The target was a colicin E3-like ribonuclease domain-containing protein from Hyphomicrobiales.

Target sequence: MRDGDHGHFPPPPTLKGFPDAVRSRAKTPRDGGGLRTRWVNRGDRTIYEWDYRHGTVEVYDKRGDHKGEADANTGKMIKGRDPTRRIEP

Starting nanobody, numbered sequentially along the chain: QWQLVESGGGLVQAGGSLRLSCTASGFTFSDYNMGWYRQTAGNEREWVAFIRTGGTTYYADSVKGRFTISRDNAKNTVYLQMNSLKPEDTAVYYCAARHASSYTTNSLSGFYWGQGTPVTVSS

Structure prediction before any mutation:
Amino acid sequence: MRDGDHGHFPPPPTLKGFPDAVRSRAKTPRDGGGLRTRWVNRGDRTIYEWDYRHGTVEVYDKRGDHKGEADANTGKMIKGRDPTRRIEP
Amino acid sequence: QWQLVESGGGLVQAGGSLRLSCTASGFTFSDYNMGWYRQTAGNEREWVAFIRTGGTTYYADSVKGRFTISRDNAKNTVYLQMNSLKPEDTAVYYCAARHASSYTTNSLSGFYWGQGTPVTVSS
């Protein structure tokens, strides 16, 4: 069995690309059970949720509306807004 | 029972305009975010424009500056004004509605869908 068969990318302890983001209570269900690891920016309340398949973070505003997807280590946005996606803030 | 009925599709020459309408019933329209999607044969539906209950609008890059979404809550109707039409805009256009409180990480989930209205843009 390859590592990738079990290996969704595990979440890091911190988001190097978003140093002001801190772990917060998870709310969003994962496929397969459990809740997505979440961080929140203390200043502007931006929400980051771990994408286990790609090893990136999905980025949402303080109202839970999708802003895009970012590289967790660099902070660079790699996909744009999808206005049809929304999470519980 | 809810219903979404699209109208206004048809055949138009490139550079022309069409206005699509979608009239809703069976739910409290002002509580729903509304959108337009389109689909060509053999492909998945793609998002075109989206309007929230508060009136904020969003557009796919391929239609920005040419298409305008609007809503009239008194008439339970959402509109898509399509200007400067191109042959690549040819598709079946679908009205979509989703409750403003709904949560989803899937761009196609949780919508009520209309039956679709065909648009053909000829050169």

All structures were computer models, and every effect on binding was predicted from them rather than measured.

The first mutant, p.Asp31Leu + p.Thr104Tyr, was predicted to be detrimental to binding relative to the parent sequence, meaning the best design so far. The binder's Asp31, in CDR1, had no stable contact with the target, whereas Thr104 in CDR3 shared a backbone-to-backbone hydrogen bond with target Arg86. The mutant could not be placed reliably on the target, and this pair alone could not show which change was responsible. Neither was kept.

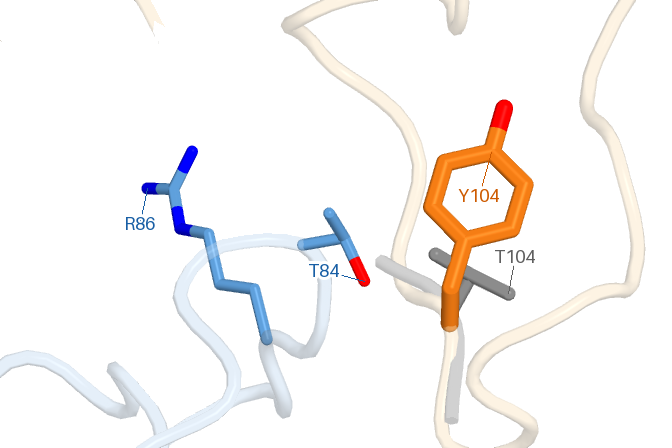
The p.Thr104Tyr change beside target Thr84 and Arg86, with the old side chain in gray, the new one in orange and target residues in blue. The close-ups each come from a single predicted structure, whose polar contacts are dashed; the text follows the consensus of the predictions, so the two can differ.

The p.Tyr103Arg change seemed to do nothing for predicted binding. In CDR3, Tyr103 had rested against target Arg86, Ile87 and Glu88. Arginine still lay against the first two and formed a salt bridge with Glu88, but it also brought a positive charge close to Arg86. Attraction and repulsion may have cancelled, and the parent sequence stayed as it was.

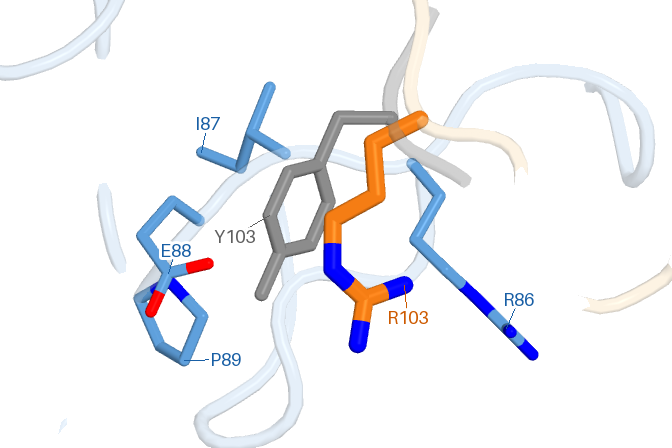
The p.Tyr103Arg change with target Arg86, Ile87, Glu88 and Pro89.

In the presence of p.Ala100Ser, modelled binding appeared unaffected. This CDR3 position hydrogen-bonded to target Arg86 through its backbone, both as alanine and as serine. A main-chain bond can survive a modest change of side chain, and the added hydroxyl apparently contributed little. Alanine was retained.

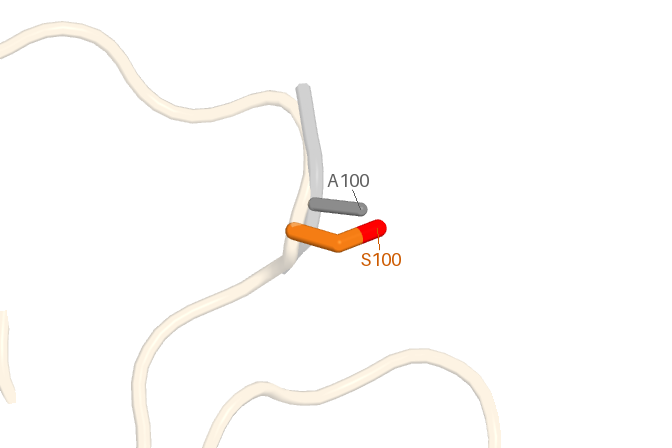
The p.Ala100Ser change, with no target residue near enough to be drawn.

Incorporating p.Ala100Gly + p.Ser107Ile was expected to reduce affinity. In the parent sequence, Ala100 made its backbone bond to target Arg86, while Ser107, also in CDR3, only grazed target Asp82, Thr84 and Arg85. Glycine may have loosened the loop, or isoleucine may have suited those polar neighbours poorly, but there was no dependable model of the complex to consult. Both changes were dropped.

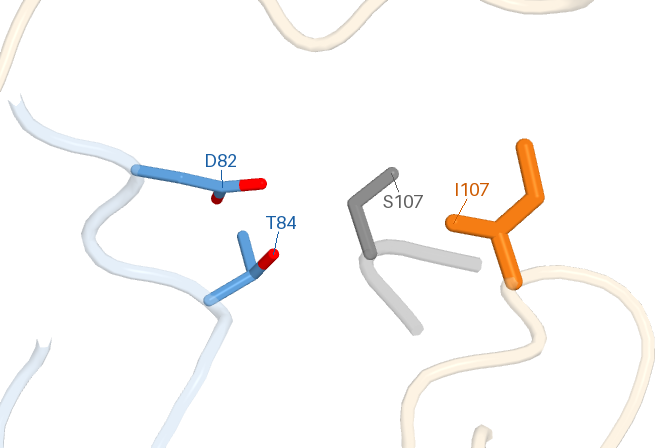
The p.Ser107Ile change, with the mutant laid onto the parent sequence's pose, near target Asp82 and Thr84.

As a single-change variant of the parent sequence, p.Thr104Tyr was a weaker predicted binder. Threonine's backbone had bonded to that of target Arg86, but with tyrosine the binding arrangement became uncertain. This change was thus harmful without p.Asp31Leu, and it was set aside. Where two backbones approach closely, there may be little room for an aromatic ring.

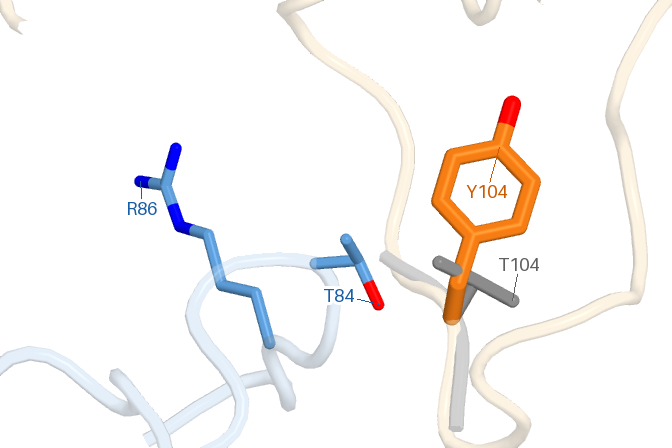
The p.Thr104Tyr change next to target Thr84 and Arg86.

The binder was next altered by p.Gly54Ser + p.Thr105Ala, and its computed grip on the target was thereby loosened. Gly54 in CDR2 had no lasting target contact, while Thr105 in CDR3 used its backbone to hydrogen-bond with target Arg85. No trustworthy complex emerged. Losing either glycine's conformational freedom or threonine's branched side chain could have disturbed a loop, and neither change went forward.

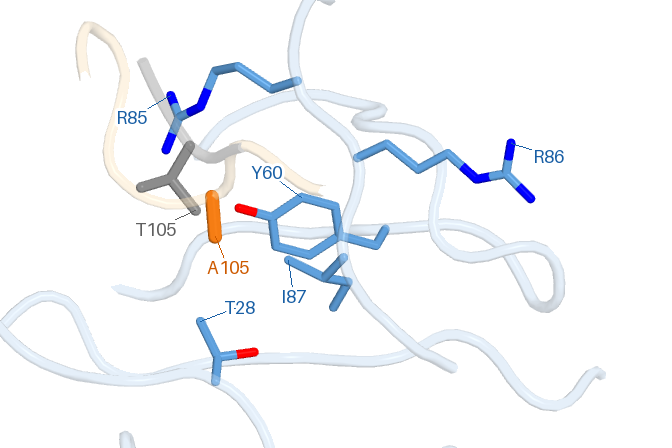
The p.Thr105Ala change among target Thr28, Tyr60, Arg85, Arg86 and Ile87.

Relative to the parent sequence, p.Thr105Glu was predicted to be detrimental to binding. An acid near target Arg85 might look attractive, but the existing bond came from the binder's backbone and did not imply room for a salt bridge. The mutant's contacts could not be established. Glutamate may have been too long or too highly charged for this spot, and threonine stayed.

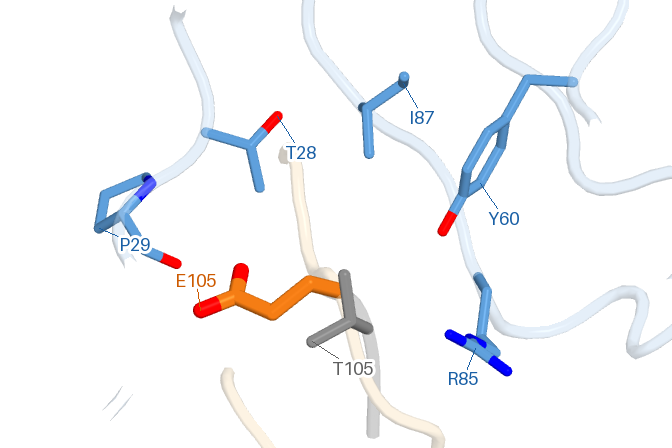
The p.Thr105Glu change among target Thr28, Pro29, Tyr60, Arg85 and Ile87.

The p.Thr104Gly change seemed to make no difference to predicted binding. Glycine preserved the backbone pairing with target Arg86, although elsewhere in CDR3, Arg98 stopped resting against target Thr84. Taken with the tyrosine result, this suggested that position 104 worked mainly through its backbone and needed a side chain that did not interfere. The change was not adopted.

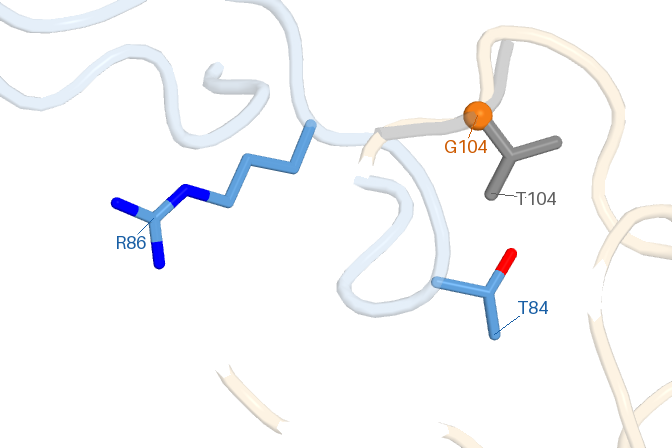
The p.Thr104Gly change beside target Thr84 and Arg86.

With p.Ser109Lys present, modelled binding appeared enhanced. Ser109 in CDR3 had made no consistent contact, whereas the longer lysine just reached the target's Asp31. A positive charge near that carboxylate could explain the gain, although the contact was slight and no salt bridge was seen. This mutant became the parent sequence.

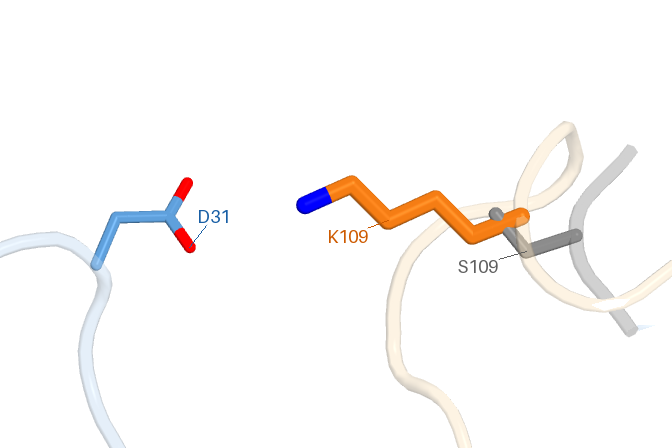
The p.Ser109Lys change and the target's Asp31.

Incorporating p.Thr105Ser was expected to lower affinity. Threonine's backbone bond to target Arg85 gave way to glancing contacts with target Thr28, Pro29, Arg36, Tyr60, Arg85, Arg86 and Ile87. In CDR2, Arg52 also lost its hydrogen bond to the backbone of target Pro83. Removing a single methyl group may therefore have shifted how the binder sat in this background. The parent sequence was unchanged.

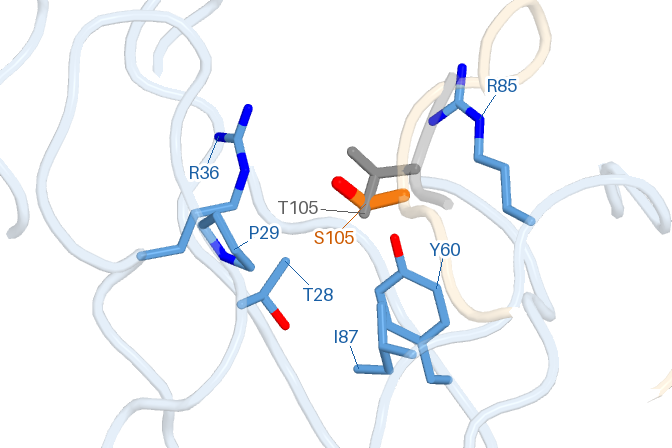
The p.Thr105Ser change among target Thr28, Pro29, Arg36, Tyr60, Arg85 and Ile87.

As a variant of the parent sequence, p.Tyr103Arg + p.Thr104Asp was a far weaker predicted binder. Tyr103 had lain along target Arg86, Ile87 and Glu88, with Thr104 bonded to the Arg86 backbone, but the mutant found no convincing placement and was discarded. Because Arg103 had been tolerated earlier, suspicion fell on aspartate, whose charge close to the main chain might disturb the backbone pairing. It was never tested alone, however.

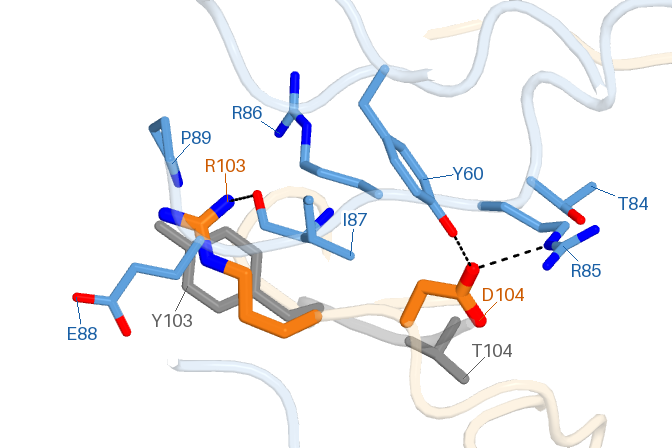
The p.Tyr103Arg + p.Thr104Asp changes with target Tyr60 and the stretch from Thr84 to Pro89.

The binder, now carrying Lys109, was altered by p.Thr104Tyr, and its computed grip was greatly loosened. Once more, a complex with a backbone bond to target Arg86 gave way to one too uncertain to interpret. The gain at position 109 evidently did not make the bulky ring acceptable, and Thr104 remained.

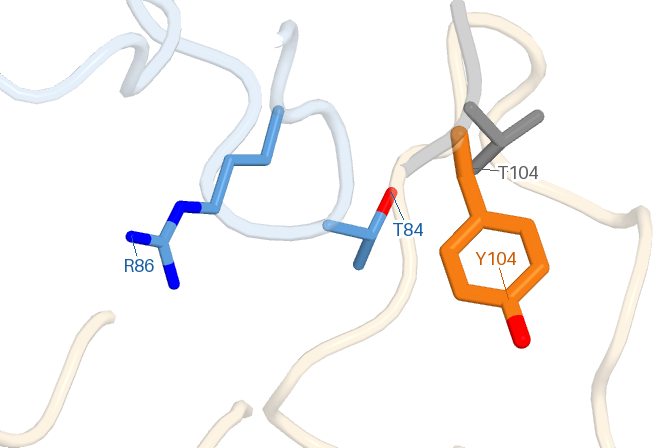
The p.Thr104Tyr change shown against target Thr84 and Arg86.

The p.Phe50Asn change was predicted to be highly detrimental to binding relative to the parent sequence. Phe50 in CDR2 had pressed against target Pro83 and Thr84, and aromatic rings are good partners for the nonpolar face of proline. The smaller, polar asparagine probably could not replace that surface, though its own contacts remained unresolved. Phenylalanine was kept.

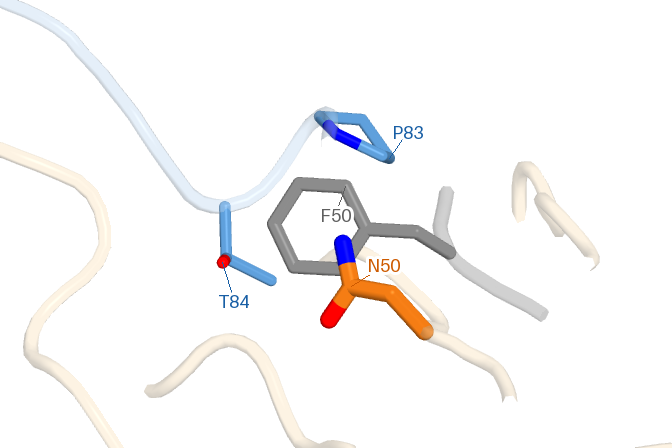
The p.Phe50Asn change beside target Pro83 and Thr84.

The p.Tyr103Arg + p.Thr105Ser changes seemed to help predicted binding. Like tyrosine, Arg103 lay against target Arg86 and Glu88, but it added a salt bridge to Glu88 and a hydrogen bond to the backbone of target Ile87, despite the nearby positive charge of Arg86. Ser105 traded threonine's backbone bond to target Arg85 for light contacts, and binder Ala100 lost its bond to target Arg86.

Separately, the arginine had been neutral, before Lys109 was introduced, and the serine had been harmful. Perhaps the smaller residue at 105 let the loop settle where arginine could reach the Ile87 backbone. The pair showed why single changes cannot simply be added up, and both entered the parent sequence.

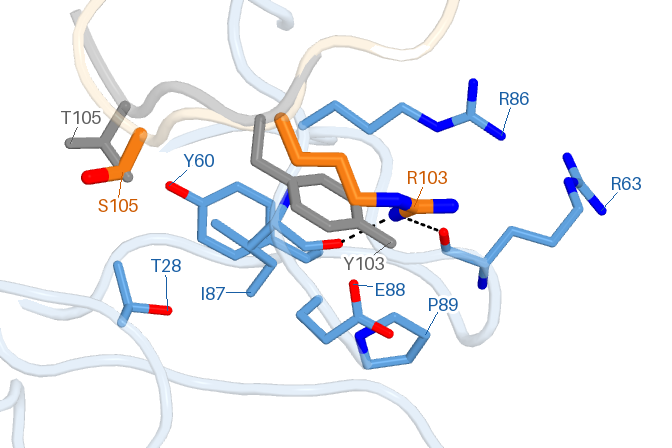
The p.Tyr103Arg + p.Thr105Ser changes with target Thr28, Tyr60, Arg63 and Arg86 through Pro89.

In the presence of p.Ser105Tyr + p.Asn106Tyr, modelled binding appeared sharply diminished. Ser105 had brushed target residues including Tyr60 and Arg85, and its CDR3 neighbour Asn106 had hydrogen-bonded to target Asp31. The mutant could not be positioned with any assurance. Adjacent aromatic rings may have overcrowded this part of the interface, but their effects could not be separated, and both were rejected.

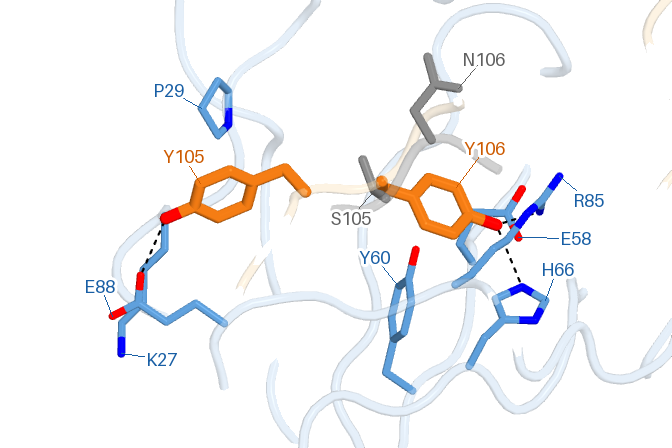
The p.Ser105Tyr + p.Asn106Tyr changes among target Lys27, Pro29, Glu58, Tyr60, His66, Arg85 and Glu88.

Incorporating p.Phe50Leu + p.Arg52Leu was expected to reduce affinity greatly. Phe50 had covered target Pro83 and Thr84. Arg52, though close to the like charge of target Arg86, had formed a salt bridge with target Asp65 and a hydrogen bond to the Pro83 backbone. Leucine offers neither a flat ring nor a charged hydrogen-bond donor, so either change could have mattered. The mutant gave no reliable complex and was not kept.

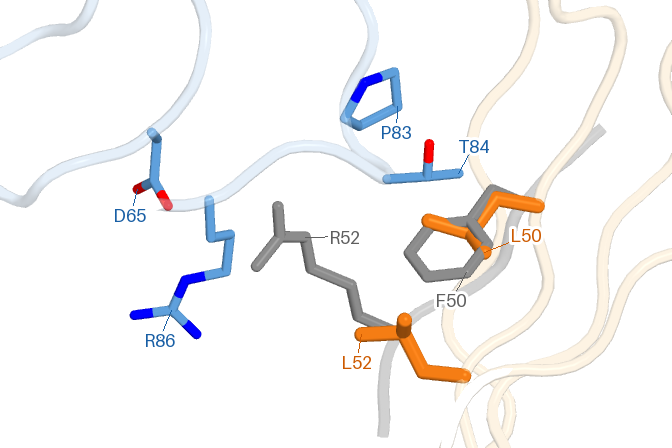
The p.Phe50Leu + p.Arg52Leu changes with target Asp65, Pro83, Thr84 and Arg86.

As a variant of the parent sequence, p.Arg52Trp was predicted to be a much weaker binder. Here Phe50 was intact, so replacing Arg52 was enough to do the damage. Although its placement was uncertain, tryptophan is rigid and uncharged and could not reproduce the salt bridge to target Asp65. This position probably needed arginine's flexible reach and polar tip more than bulk, and arginine stayed.

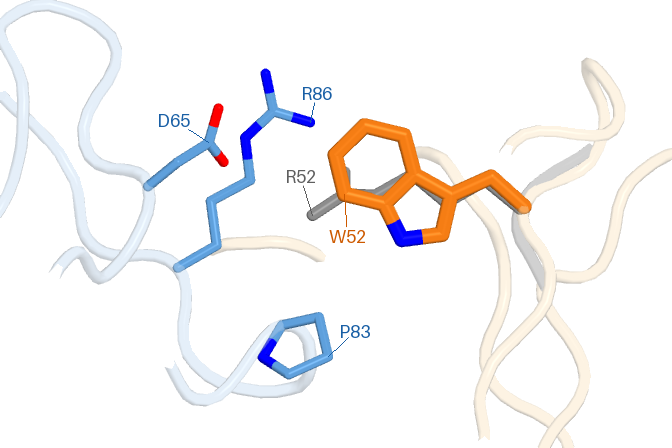
The p.Arg52Trp change, with the mutant superimposed on the parent sequence's pose, near target Asp65, Pro83 and Arg86.

The binder was altered by p.Asn106Ser, which left its computed grip about as it was. Asparagine's hydrogen bond to target Asp31 disappeared, and serine only skimmed target Thr84 and Arg85. Hydrogen bonds that compete with water often yield little net benefit, which may have been the case here. The parent sequence retained Asn106.

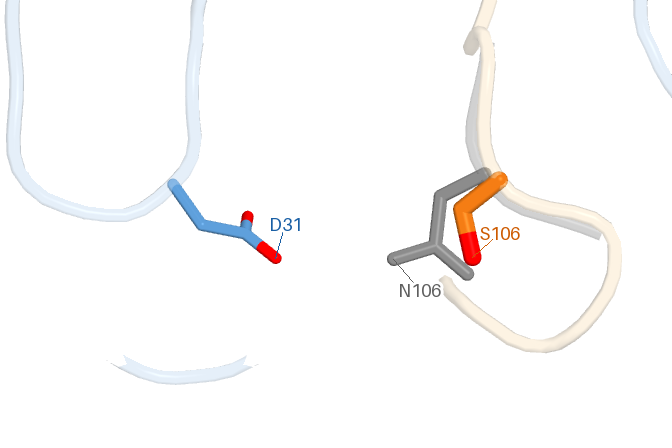
The p.Asn106Ser change and the target's Asp31.

Relative to the parent sequence, p.Ser102Ile was predicted to be beneficial for binding. Neither serine nor isoleucine at this CDR3 position touched the target consistently, so the contacts did not explain the gain. A branched side chain might have steadied the loop, but that remained conjecture. The change was carried forward.

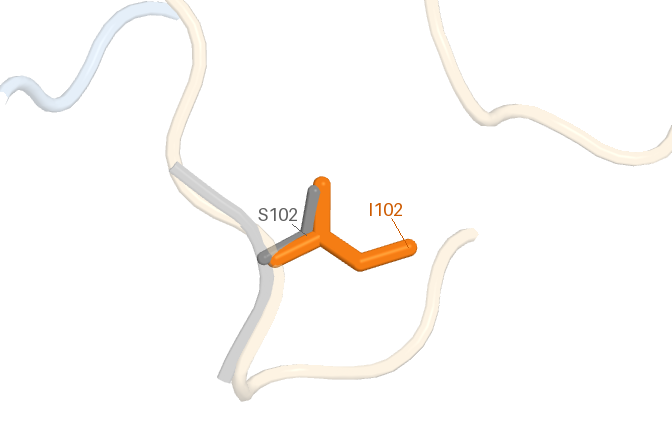
The p.Ser102Ile change, with no target residue close enough to appear.

The best design overall thus carried p.Ser102Ile + p.Tyr103Arg + p.Thr105Ser + p.Ser109Lys. It was predicted to bind far better than the starting nanobody, and its interface was modelled with moderate confidence.

Final sequence: QWQLVESGGGLVQAGGSLRLSCTASGFTFSDYNMGWYRQTAGNEREWVAFIRTGGTTYYADSVKGRFTISRDNAKNTVYLQMNSLKPEDTAVYYCAARHASIRTSNSLKGFYWGQGTPVTVSS

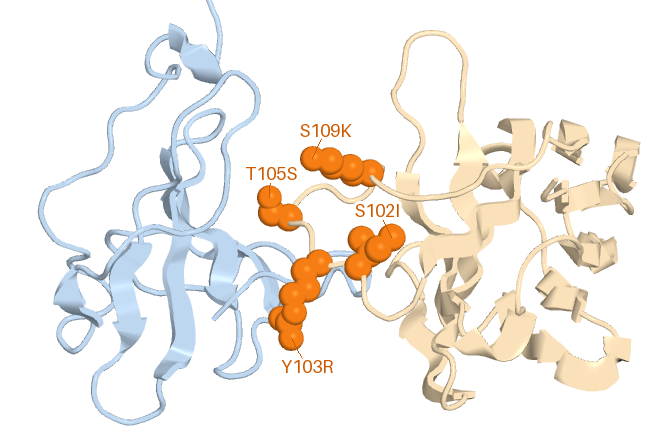
The whole final complex, with the target in pale blue, the binder in pale orange and side chains that differ from the start as orange spheres.

The predictions favored a binder built around the target loop from Arg81 to Glu88. Aromatic side chains covered its first part: binder Trp47, Phe50 and Tyr58 gathered around target Pro83, while Phe111 met target Thr84, whose backbone also bonded to binder Arg98. Of these, only Phe50 was varied, and both mutants lacking its ring fared much worse. Arginine was preferred at binder position 52, where it bonded to the target's Pro83 backbone, although its salt bridge to Asp65 was absent from the final model.

Farther along, the predictions favored threonine or glycine at binder position 104, preserving the backbone pairing with target Arg86. They also favored Arg103 when accompanied by Ser105, with the arginine bridging to target Glu88 and, in the final model, bonding to the backbones of target Arg63 and Ile87. At the margins, they preferred a lysine at 109 near target Asp31 and, for unclear reasons, isoleucine at 102. They argued against tyrosine at 104, glutamate at 105, serine at 105 without Arg103, paired tyrosines at 105 and 106, and giving up either the ring at 50 or the arginine at 52.